# Review of a helical minibinder against a Streptomyces STAS domain protein

The starting design was an 88-residue minibinder that laid two helices against a STAS domain-containing protein from an unclassified Streptomyces. The structures and binding effects described here, however plausible, are computed predictions and were never measured.

Target sequence: MDWLRVSSRRHKGWTVVEVSGELDVATRNQLGDHLEEVIAAHTPARVVLDMSQLEFCDASGLSVLVAAHHAAKDRQGQLRLVCPQRRIRRLLQITELSDVMPVFDTVAQATATVQDREEEVLQPWPHLEGN

Starting design: MEELEEIRILMRLFNIILDKAMEIIEEKDEDEDDEEELEEVKEFFRMNSRALSSFIRAMDSNKGDGAFSKDRAELKEKAEKLKELLRN

The predicted pose of the binder on its target:
């Protein structure tokens, strides 16, 4: 029997959704329902899906990620993926989902960039001694 | 409404997988390093074969939905062609 466990927590302005087990046609709605809930909870909807504990994932299981991506964008946010497993990462590449949703190796990497991008300032002054 | 969008998503995902798989198989005679890619195609087919079969069966049972009839026929044809190519 296919199984899936889903949980979530807040981390650095992101909702980190952790998923483990098998993501397929039998279990995908459990993940889809949880993603829908956490996306609706915040605007902007900043969500990281941590897939690092998945044991199996097929294309039917991935269909919920497309819907979640669109839902997050509708809430001025984004969905990022954590997927260190080579097989699942390759599936994301072949299906072109990695072109749409950023994929990282760790949650730390996935949650690091929002603040850096928002706070990065172009050098405003060619300001030197001896003006 | 939700069901139609799910069908569209799955149709796209499976077509991309099947198109890529057939592309790799059709190029095997042009590149002697294709043994690794062929094994990758076989692995992806094994990973996704149950899901693809289930989706095709679900489409066959949904008679009267004209919006996807051409897409269903094309996907089914690609799936059968890929199965035959991988039997060798």
């Amino acid at each position: 029997m296919d199984w899936l466990r889903v949980s979530s927590r807040r981390h650095k302005g992101w909702t980190v959704v952790e998923v483990s087990g098998e993501l397929d046609v039998a279990t995908r709605n459990q993940l889809g329902d949880h993603l829908e809930e956490v996306i609706a909870a915040h605007t902007p909807a900043r969500v990281v899906l941590d897939m690092s504990q998945l044991e199996f994932c097929d294309a039917s299981g991935l269909s919920v990620l497309v819907a979640a991506h669109h839902a997050a964008k509708d809430r001025q946010g984004q969905l990022r993926l954590v997927c260190p497993q080579r097989r699942i990462r390759r599936l994301l590449q072949i299906t072109e989902l990695s072109d749409v949703m950023p994929v990282f190796d760790t949650v730390a990497q996935a949650t690091a960039t929002v603040q850096d991008r928002e706070e990065e300032v172009l050098q405003p002054w060619p300001h030197l001694e001896g003006n | 409404m939700e069901e139609l969008e799910e069908i569209r998503i799955l149709m796209r995902l499976f077509n991309i997988i099947l198109d890529k798989a057939m592309e790799i198989i059709e190029e095997k005679d042009e590149d002697e390093d294709d043994e690794e890619e062929l094994e990758e195609v076989k692995e992806f087919f094994r990973m996704n074969s149950r899901a693809l079969s289930s989706f095709i069966r679900a489409m066959d049972s949904n008679k009267g939905d004209g919006a996807f009839s051409k897409d269903r026929a094309e996907l089914k044809e690609k799936a059968e062609k890929l199965k035959e190519l991988l039997r060798n």

On the binder's first helix, Ile9, Leu13 and their neighbours covered the target's surface from Ala59 to Val66 and from Ile94 to Leu97. On the second, Phe44 lay against target Arg90, Leu91 and Ile94, while Asn48 hydrogen-bonded to the backbone of target Ala59. Salt bridges lined the edges.

Each trial was compared with the reference, the best design up to that point. Replacements were always in the binder, and the residues they are said to touch belong to the target.

Trial 1. Leu10→Tyr, Phe14→Leu and Phe44→Val altered residues touching, respectively, Ser60 and Ser63; Ala59; and Arg90, Leu91 and Ile94. The modelled interface was about as good as before, and the reference stayed. Tyr10 shifted toward target Ala59, while Leu14 and Val44 kept their predecessors' partners, suggesting that neither site needed an aromatic ring.

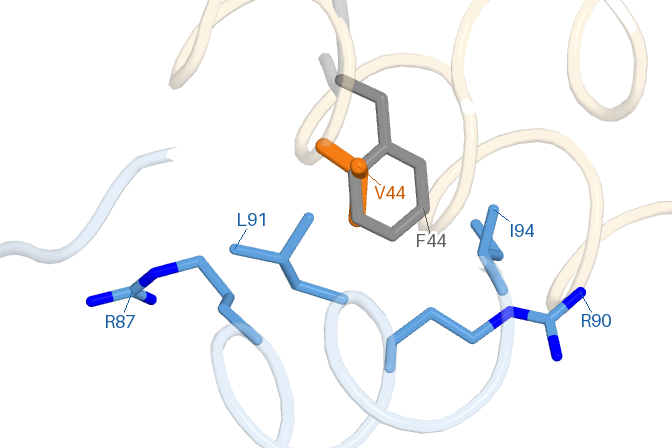
Phe44→Val beside target Arg87, Arg90, Leu91 and Ile94, with the old side chain gray, the new one orange and target residues blue. Dashes in these pictures mark polar contacts in a single prediction; a bond that most other predictions lack is treated as absent in the text.

Trial 2. Ile9→Arg, Leu13→Val and Ala51→Pro were combined. Ile9 had rested on Ser63 and Val66, Leu13 on Ala59, Ser63, Thr95 and Leu97, and Ala51 had grazed Asp58 and Ser60. The modelled interface deteriorated sharply, with no reliable placement of the binder. A charge on a nonpolar patch, a shortened central side chain or a proline within a helix could each have been responsible.

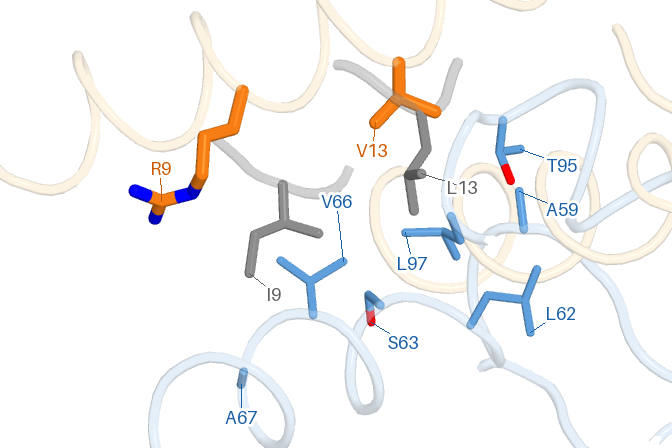
Leu13→Val and Ile9→Arg, overlaid on the reference pose, near target Ala59, Ser63, Val66 and Leu97.

Trial 3. Met1→Ser, Asp31→Gln and Ile56→Leu involved residues with no lasting target contact. Predicted binding was essentially unchanged, and the replacements were not kept. The new residues also stayed clear of the target, which probably explained the indifference.

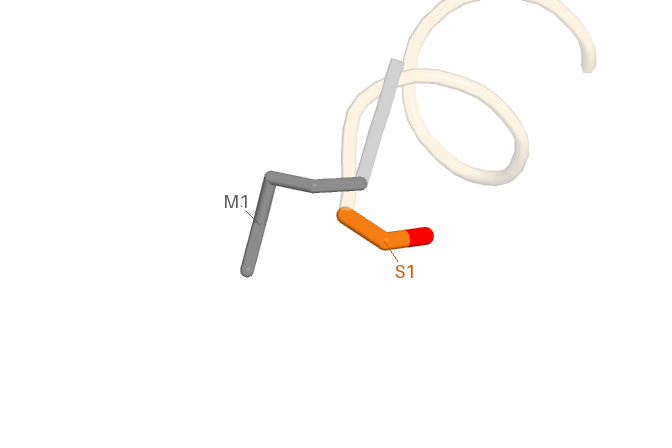
Met1→Ser, with no target residue near enough to draw.

Trial 4. Of the residues changed by Glu2→Lys, Ile16→Asn and Ala21→Ser, only Ile16 had touched the target, at Thr95. The modelled interface improved, and this variant became the reference. Asn16 hydrogen-bonded to the backbone of target Thr95 and lay against both Thr95 and Glu96. An amide can satisfy exposed backbone as isoleucine cannot, making it the likeliest contributor, although it was not tested alone.

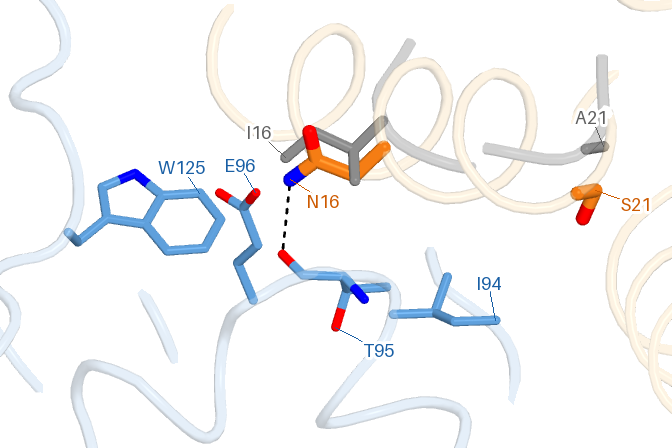
Ile16→Asn and Ala21→Ser with target Ile94, Thr95, Glu96 and Trp125.

Trial 5. Arg8→Ser, Phe14→Pro, Lys20→Asn and Ala51→Gly replaced residues touching Leu128, Ala59, Ile94 and Asp58, in that order. The variant was expected to be a much weaker binder and had no dependable pose. Proline in the middle of the first helix was the chief suspect, since it breaks helical hydrogen bonding.

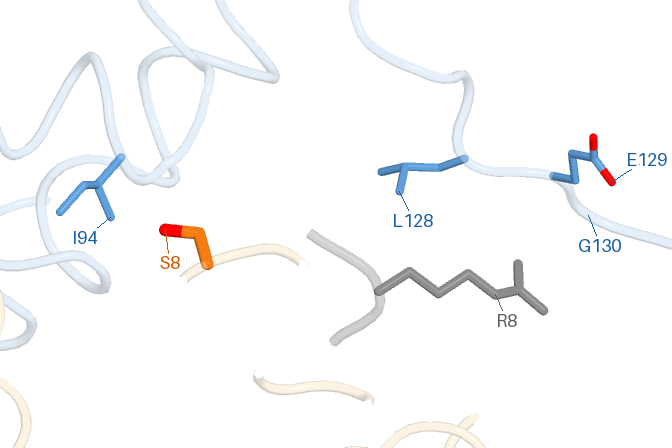
Arg8→Ser, overlaid on the reference pose, with target Ile94, Leu128, Glu129 and Gly130.

Trial 6. Glu5→Arg, Phe44→Trp and Asn48→His came next. Glu5 had touched Leu128, Phe44 the patch around Leu91, and Asn48 both Asp58 and the Ala59 backbone. This time the modelled interface deteriorated. His48 preserved the backbone hydrogen bond and reached target Leu91, but Trp44 lost Leu91 and Arg5 made no lasting contact. The larger rings may have fitted poorly side by side.

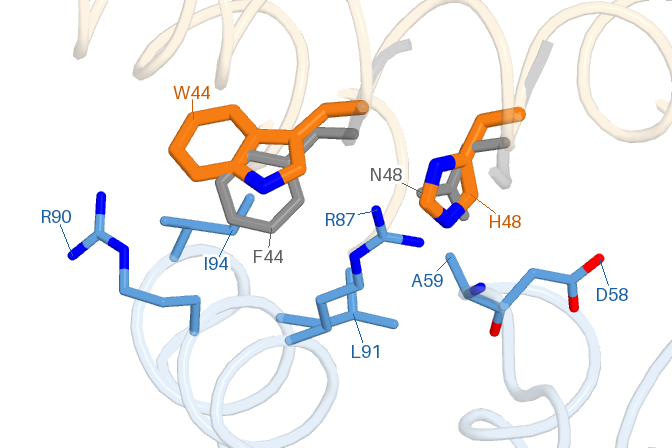
Phe44→Trp and Asn48→His among target Asp58, Ala59, Arg87, Arg90, Leu91 and Ile94.

Trial 7. Glu6→Met, Ile24→Lys, Glu43→Arg and Asn48→Ile were made together. Glu6 and Glu43 had formed salt bridges with Arg28 and Arg87, Asn48 had bonded to the Ala59 backbone, and Ile24 had no steady partner. A far weaker binder was predicted, and its position was uncertain. Arg43 would have faced a like charge, and the Ile48 side chain could not hydrogen-bond; either might have been costly.

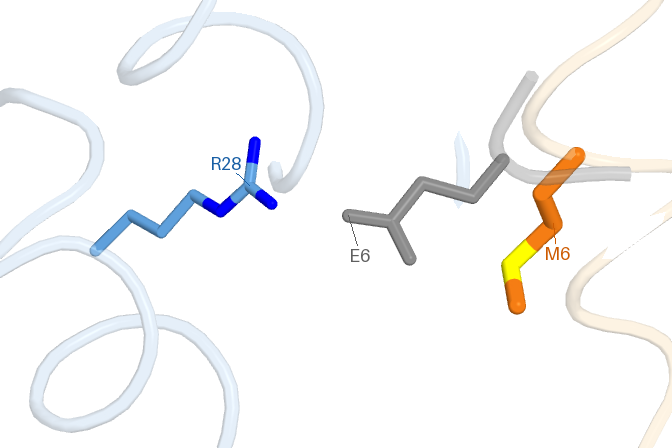
Glu6→Met, overlaid on the reference pose, beside target Arg28.

Trial 8. Glu6→Gln, Phe14→Thr and Asn16→Ile changed the partners of Arg28, Ala59 and the Thr95 backbone, respectively. The modelled interface deteriorated greatly. Gln6 made no salt bridge, Thr14 only brushed target Ala59, and Ile16 touched Thr95 without a hydrogen bond. The result fitted a useful role for Asn16, though three contacts had diminished at once.

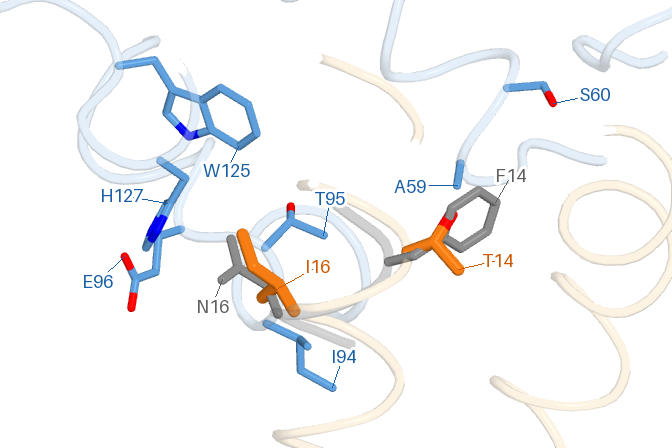
Asn16→Ile and Phe14→Thr with target Ala59, Ser60, Thr95 and Glu96.

Trial 9. The replacements were Arg8→Val, Arg12→Tyr, Leu13→Met and Asn48→Tyr. Arg8 had touched Leu128; Arg12, Glu96 and Trp125; Leu13, Ala59, Ser63, Leu97 and Trp125; and Asn48, Asp58 and Ala59. The variant was expected to bind far more weakly, and no convincing pose emerged. Reshaping the central contacts at binder positions 13 and 48 together may have spoiled the fit.

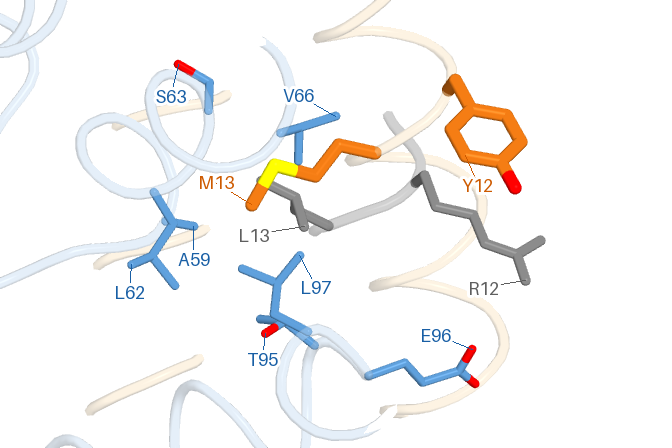
Leu13→Met and Arg12→Tyr near target Ala59, Ser63, Glu96 and Leu97.

Trial 10. Arg12→Lys and Glu43→Lys altered the salt-bridge partners of Glu96 and Arg87; Arg12 had also lain against Trp125. The modelled interface deteriorated severely. Lys12 had no lasting contact, and Lys43 put a positive charge next to target Arg87. Repulsion was a likely cause, though its effect could not be separated from the loss at position 12.

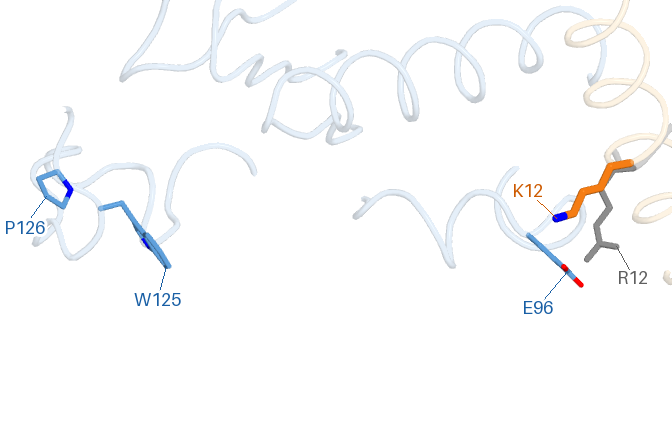
Arg12→Lys with target Glu96, Trp125 and Pro126.

Trial 11. Leu10→Asn, Leu13→Arg, Ile17→Val and Ile24→Met all fell on the first helix. Leu10 had touched Ser60 and Ser63, Leu13 the pocket around Leu97, Ile17 Leu91 and Thr95, and Ile24 nothing consistently. Predicted binding was much weaker, with no trustworthy pose. Forcing charged Arg13 into a largely nonpolar pocket was the most plausible reason.

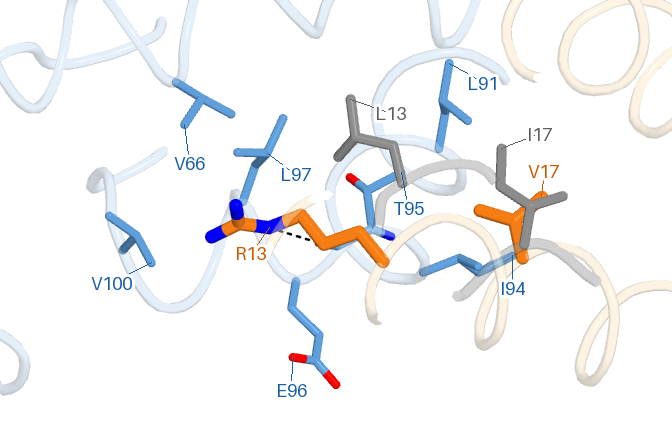
Leu13→Arg and Ile17→Val near target Val66, Leu91, Thr95 and Leu97.

Trial 12. Lys20→Asn was paired with Ser61→Ala. Lys20 had leaned on Ile94, whereas Ser61 sat in a loop without steady target contact. The variant was expected to be a stronger binder and became the reference. Asn20 still touched target Ile94 and added hydrogen bonds to its backbone and to Glu96. As Ala61 made no contact, this second amide, one helical turn from Asn16, probably supplied the gain.

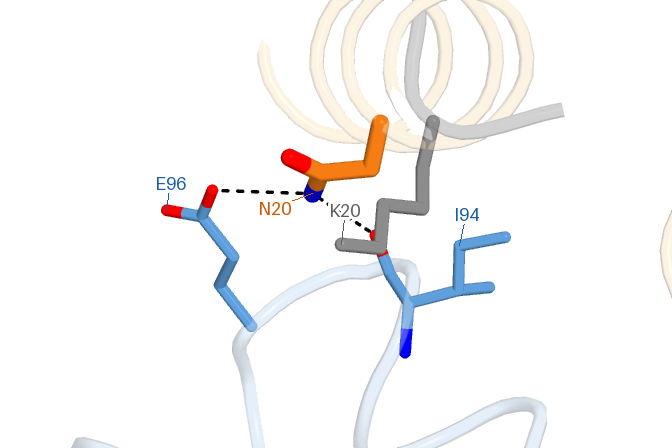
Lys20→Asn beside target Ile94 and Glu96.

Trial 13. Glu6→Met, Leu10→Thr, Ile17→Leu and Phe44→Ile were tried together. Glu6 had paired with Arg28, Leu10 had touched Ser60 and Ser63, Ile17 Thr95, and Phe44 the patch around Leu91. The modelled interface improved, and all four were carried into a new reference. Met6 traded the salt bridge for packing on target Ser63 and Val64, Leu17 and Ile44 kept the old partners, and Thr10 made only light contact. Binder Leu13 now reached target Leu62, so the helices may have seated more closely, but no single replacement could be credited.

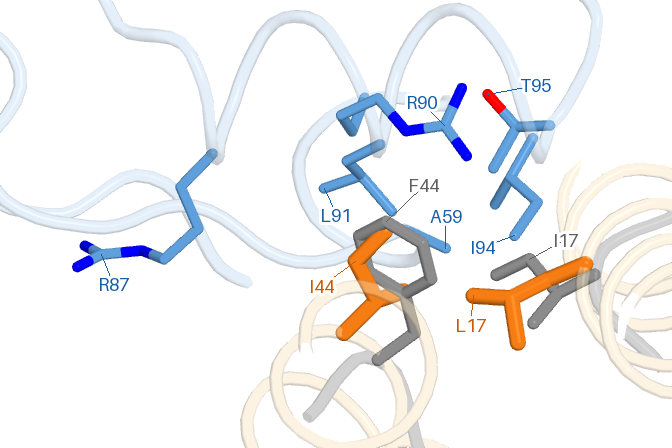
Phe44→Ile and Ile17→Leu with target Ala59, Arg90, Leu91, Ile94 and Thr95.

Trial 14. Ile9→Met, Asn20→Val and Asn48→Met replaced an isoleucine resting on Ser63, Val66 and Leu128 and two asparagines bonded to the backbone at Ile94 and Ala59. The variant was expected to be a far weaker binder, and it could not be placed reliably. Neither Val20 nor Met48 could reproduce the amide hydrogen bonds, which probably mattered.

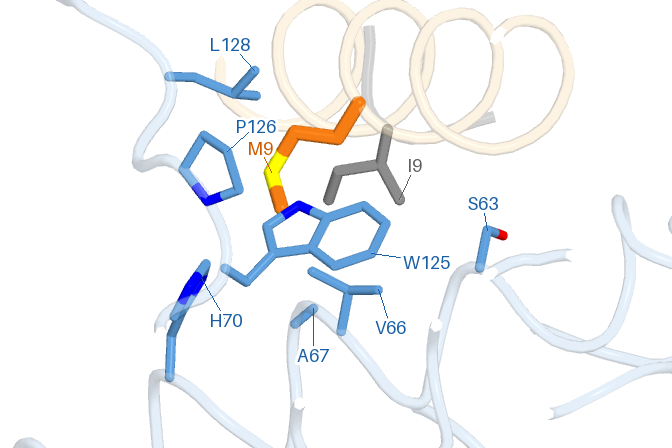
Ile9→Met, overlaid on the reference pose, near target Ser63, Val66, Trp125 and Leu128.

Trial 15. The replacements were Thr10→Leu, Phe14→Tyr, Glu43→Asp and Asp65→Asn. Thr10 had grazed Arg28, Ser60 and Ser63, Phe14 had touched Ala59 and Glu43 Arg87, and Asp65 had no steady partner. The modelled interface held about level, leaving the reference in place. Leu10 rested on both serines, Tyr14 kept target Ala59 and Asp43 formed a salt bridge with Arg87. Packing lost at binder Met6 and Leu13 may have offset any gain.

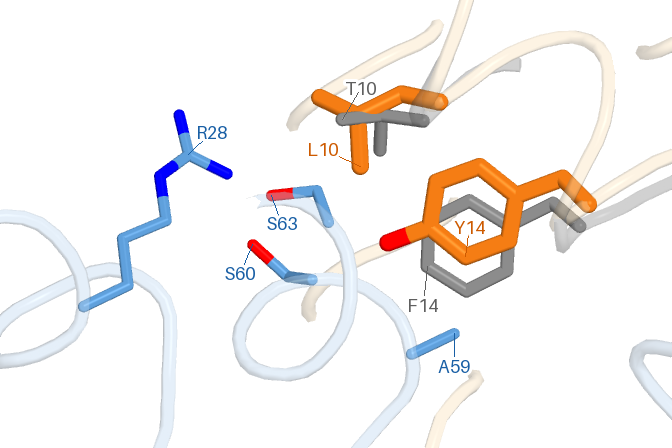
Thr10→Leu and Phe14→Tyr with target Arg28, Ala59, Ser60 and Ser63.

Trial 16. Arg12→Met and Ala51→Gly changed residues lying against Trp125 and Pro126, and against Asp58, respectively. Predicted binding scarcely moved, and neither was retained. Met12 found target Val66 instead, while Gly51 only skimmed Asp58 and Ser60. Arginine thus appeared dispensable here, pointing further toward Lys43 as the trouble in trial 10.

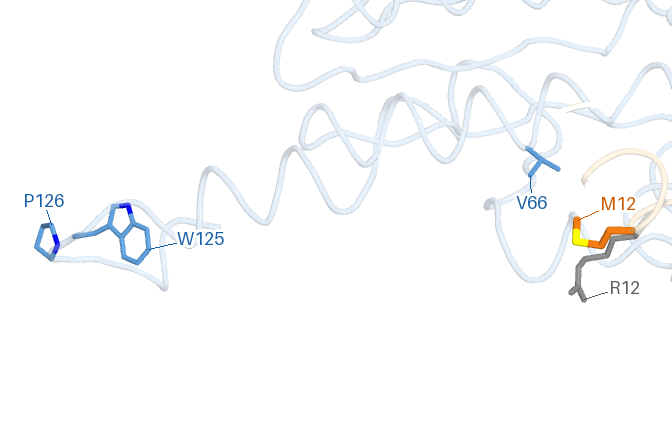
Arg12→Met with target Val66, Trp125 and Pro126.

Trial 17. Ser21→Trp and Asn48→Leu replaced a serine that just reached Ile94 and the asparagine engaging Asp58 and the Ala59 backbone. The modelled interface deteriorated drastically, leaving no dependable pose. Leucine resembles asparagine in size but lacks its amide, so the missing hydrogen bond was again suspect, although bulky Trp21 could also have interfered.

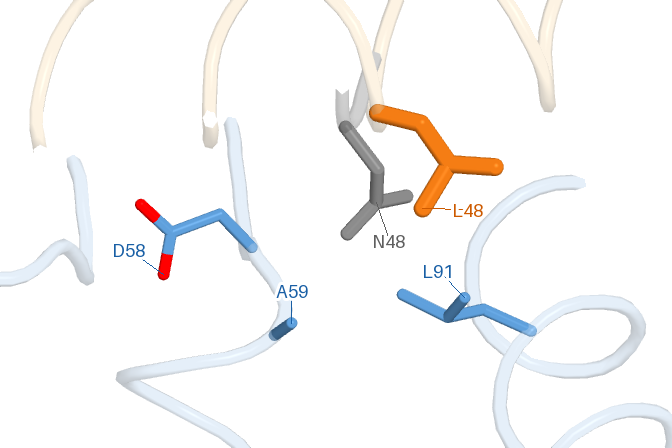
Asn48→Leu, with target Asp58, Ala59 and Leu91.

Trial 18. Met47→Asp, Ser54→His and Ala58→Glu lay on the second helix, where, of the three, only Met47 had touched the target, at Phe56 and Arg87. The variant was expected to bind about as well as the reference and was not adopted. Asp47 kept target Phe56 and formed a salt bridge with Arg87, His54 brushed Val25, and Glu58 made no contact. The new charge pair may only have compensated for reduced nonpolar packing.

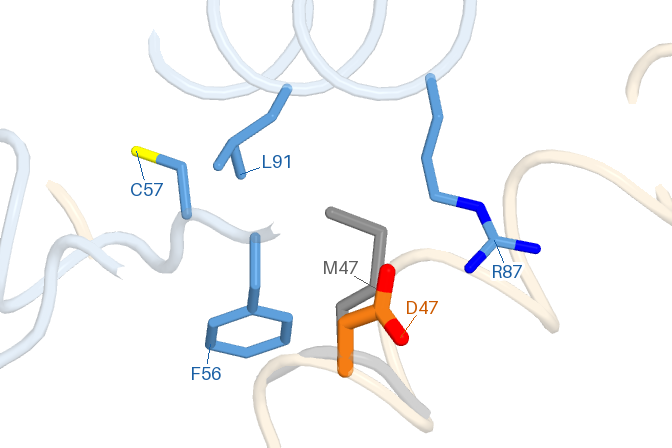
Met47→Asp among target Phe56, Cys57, Arg87 and Leu91.

The best design overall came from trial 13 and also carried the replacements from trials 4 and 12. It had a confidently modelled interface and was expected to be a much stronger binder than the starting design.

Final design: MKELEMIRITMRLFNNLLDNSMEIIEEKDEDEDDEEELEEVKEIFRMNSRALSSFIRAMDANKGDGAFSKDRAELKEKAEKLKELLRN

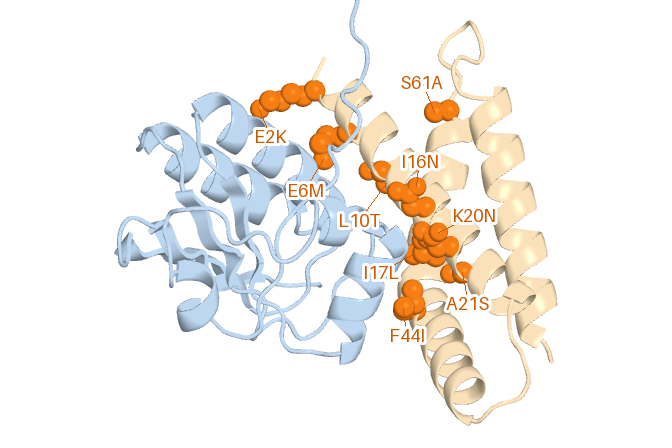
The final complex, with the target pale blue, the binder pale orange and side chains differing from the start as orange spheres.

For this target, the predictions favored a nonpolar centre bordered by hydrogen bonds to exposed backbone. Binder Ile9 and Leu13 covered the surface around target Ser63, Val66 and Leu97, supported by Met6, Phe14 and Leu17. Aliphatic residues suited binder position 44, against target Leu91 and Ile94. Asparagines at binder positions 16, 20 and 48 bonded to the target backbone at Thr95, Ile94 and Ala59. Acidic residues at binder positions 37, 40 and 43 complemented target Arg86, Arg87 and Arg90. Positions 10 and 12 allowed some variety, and position 14 accepted leucine or tyrosine.

The predictions argued against replacing Ile9, Leu13 or Asn48, putting a positive charge at 43 or tryptophan at 44, and placing proline within a helix. Because every trial combined replacements, these preferences were inferences, best supported where they recurred, as at positions 13 and 48.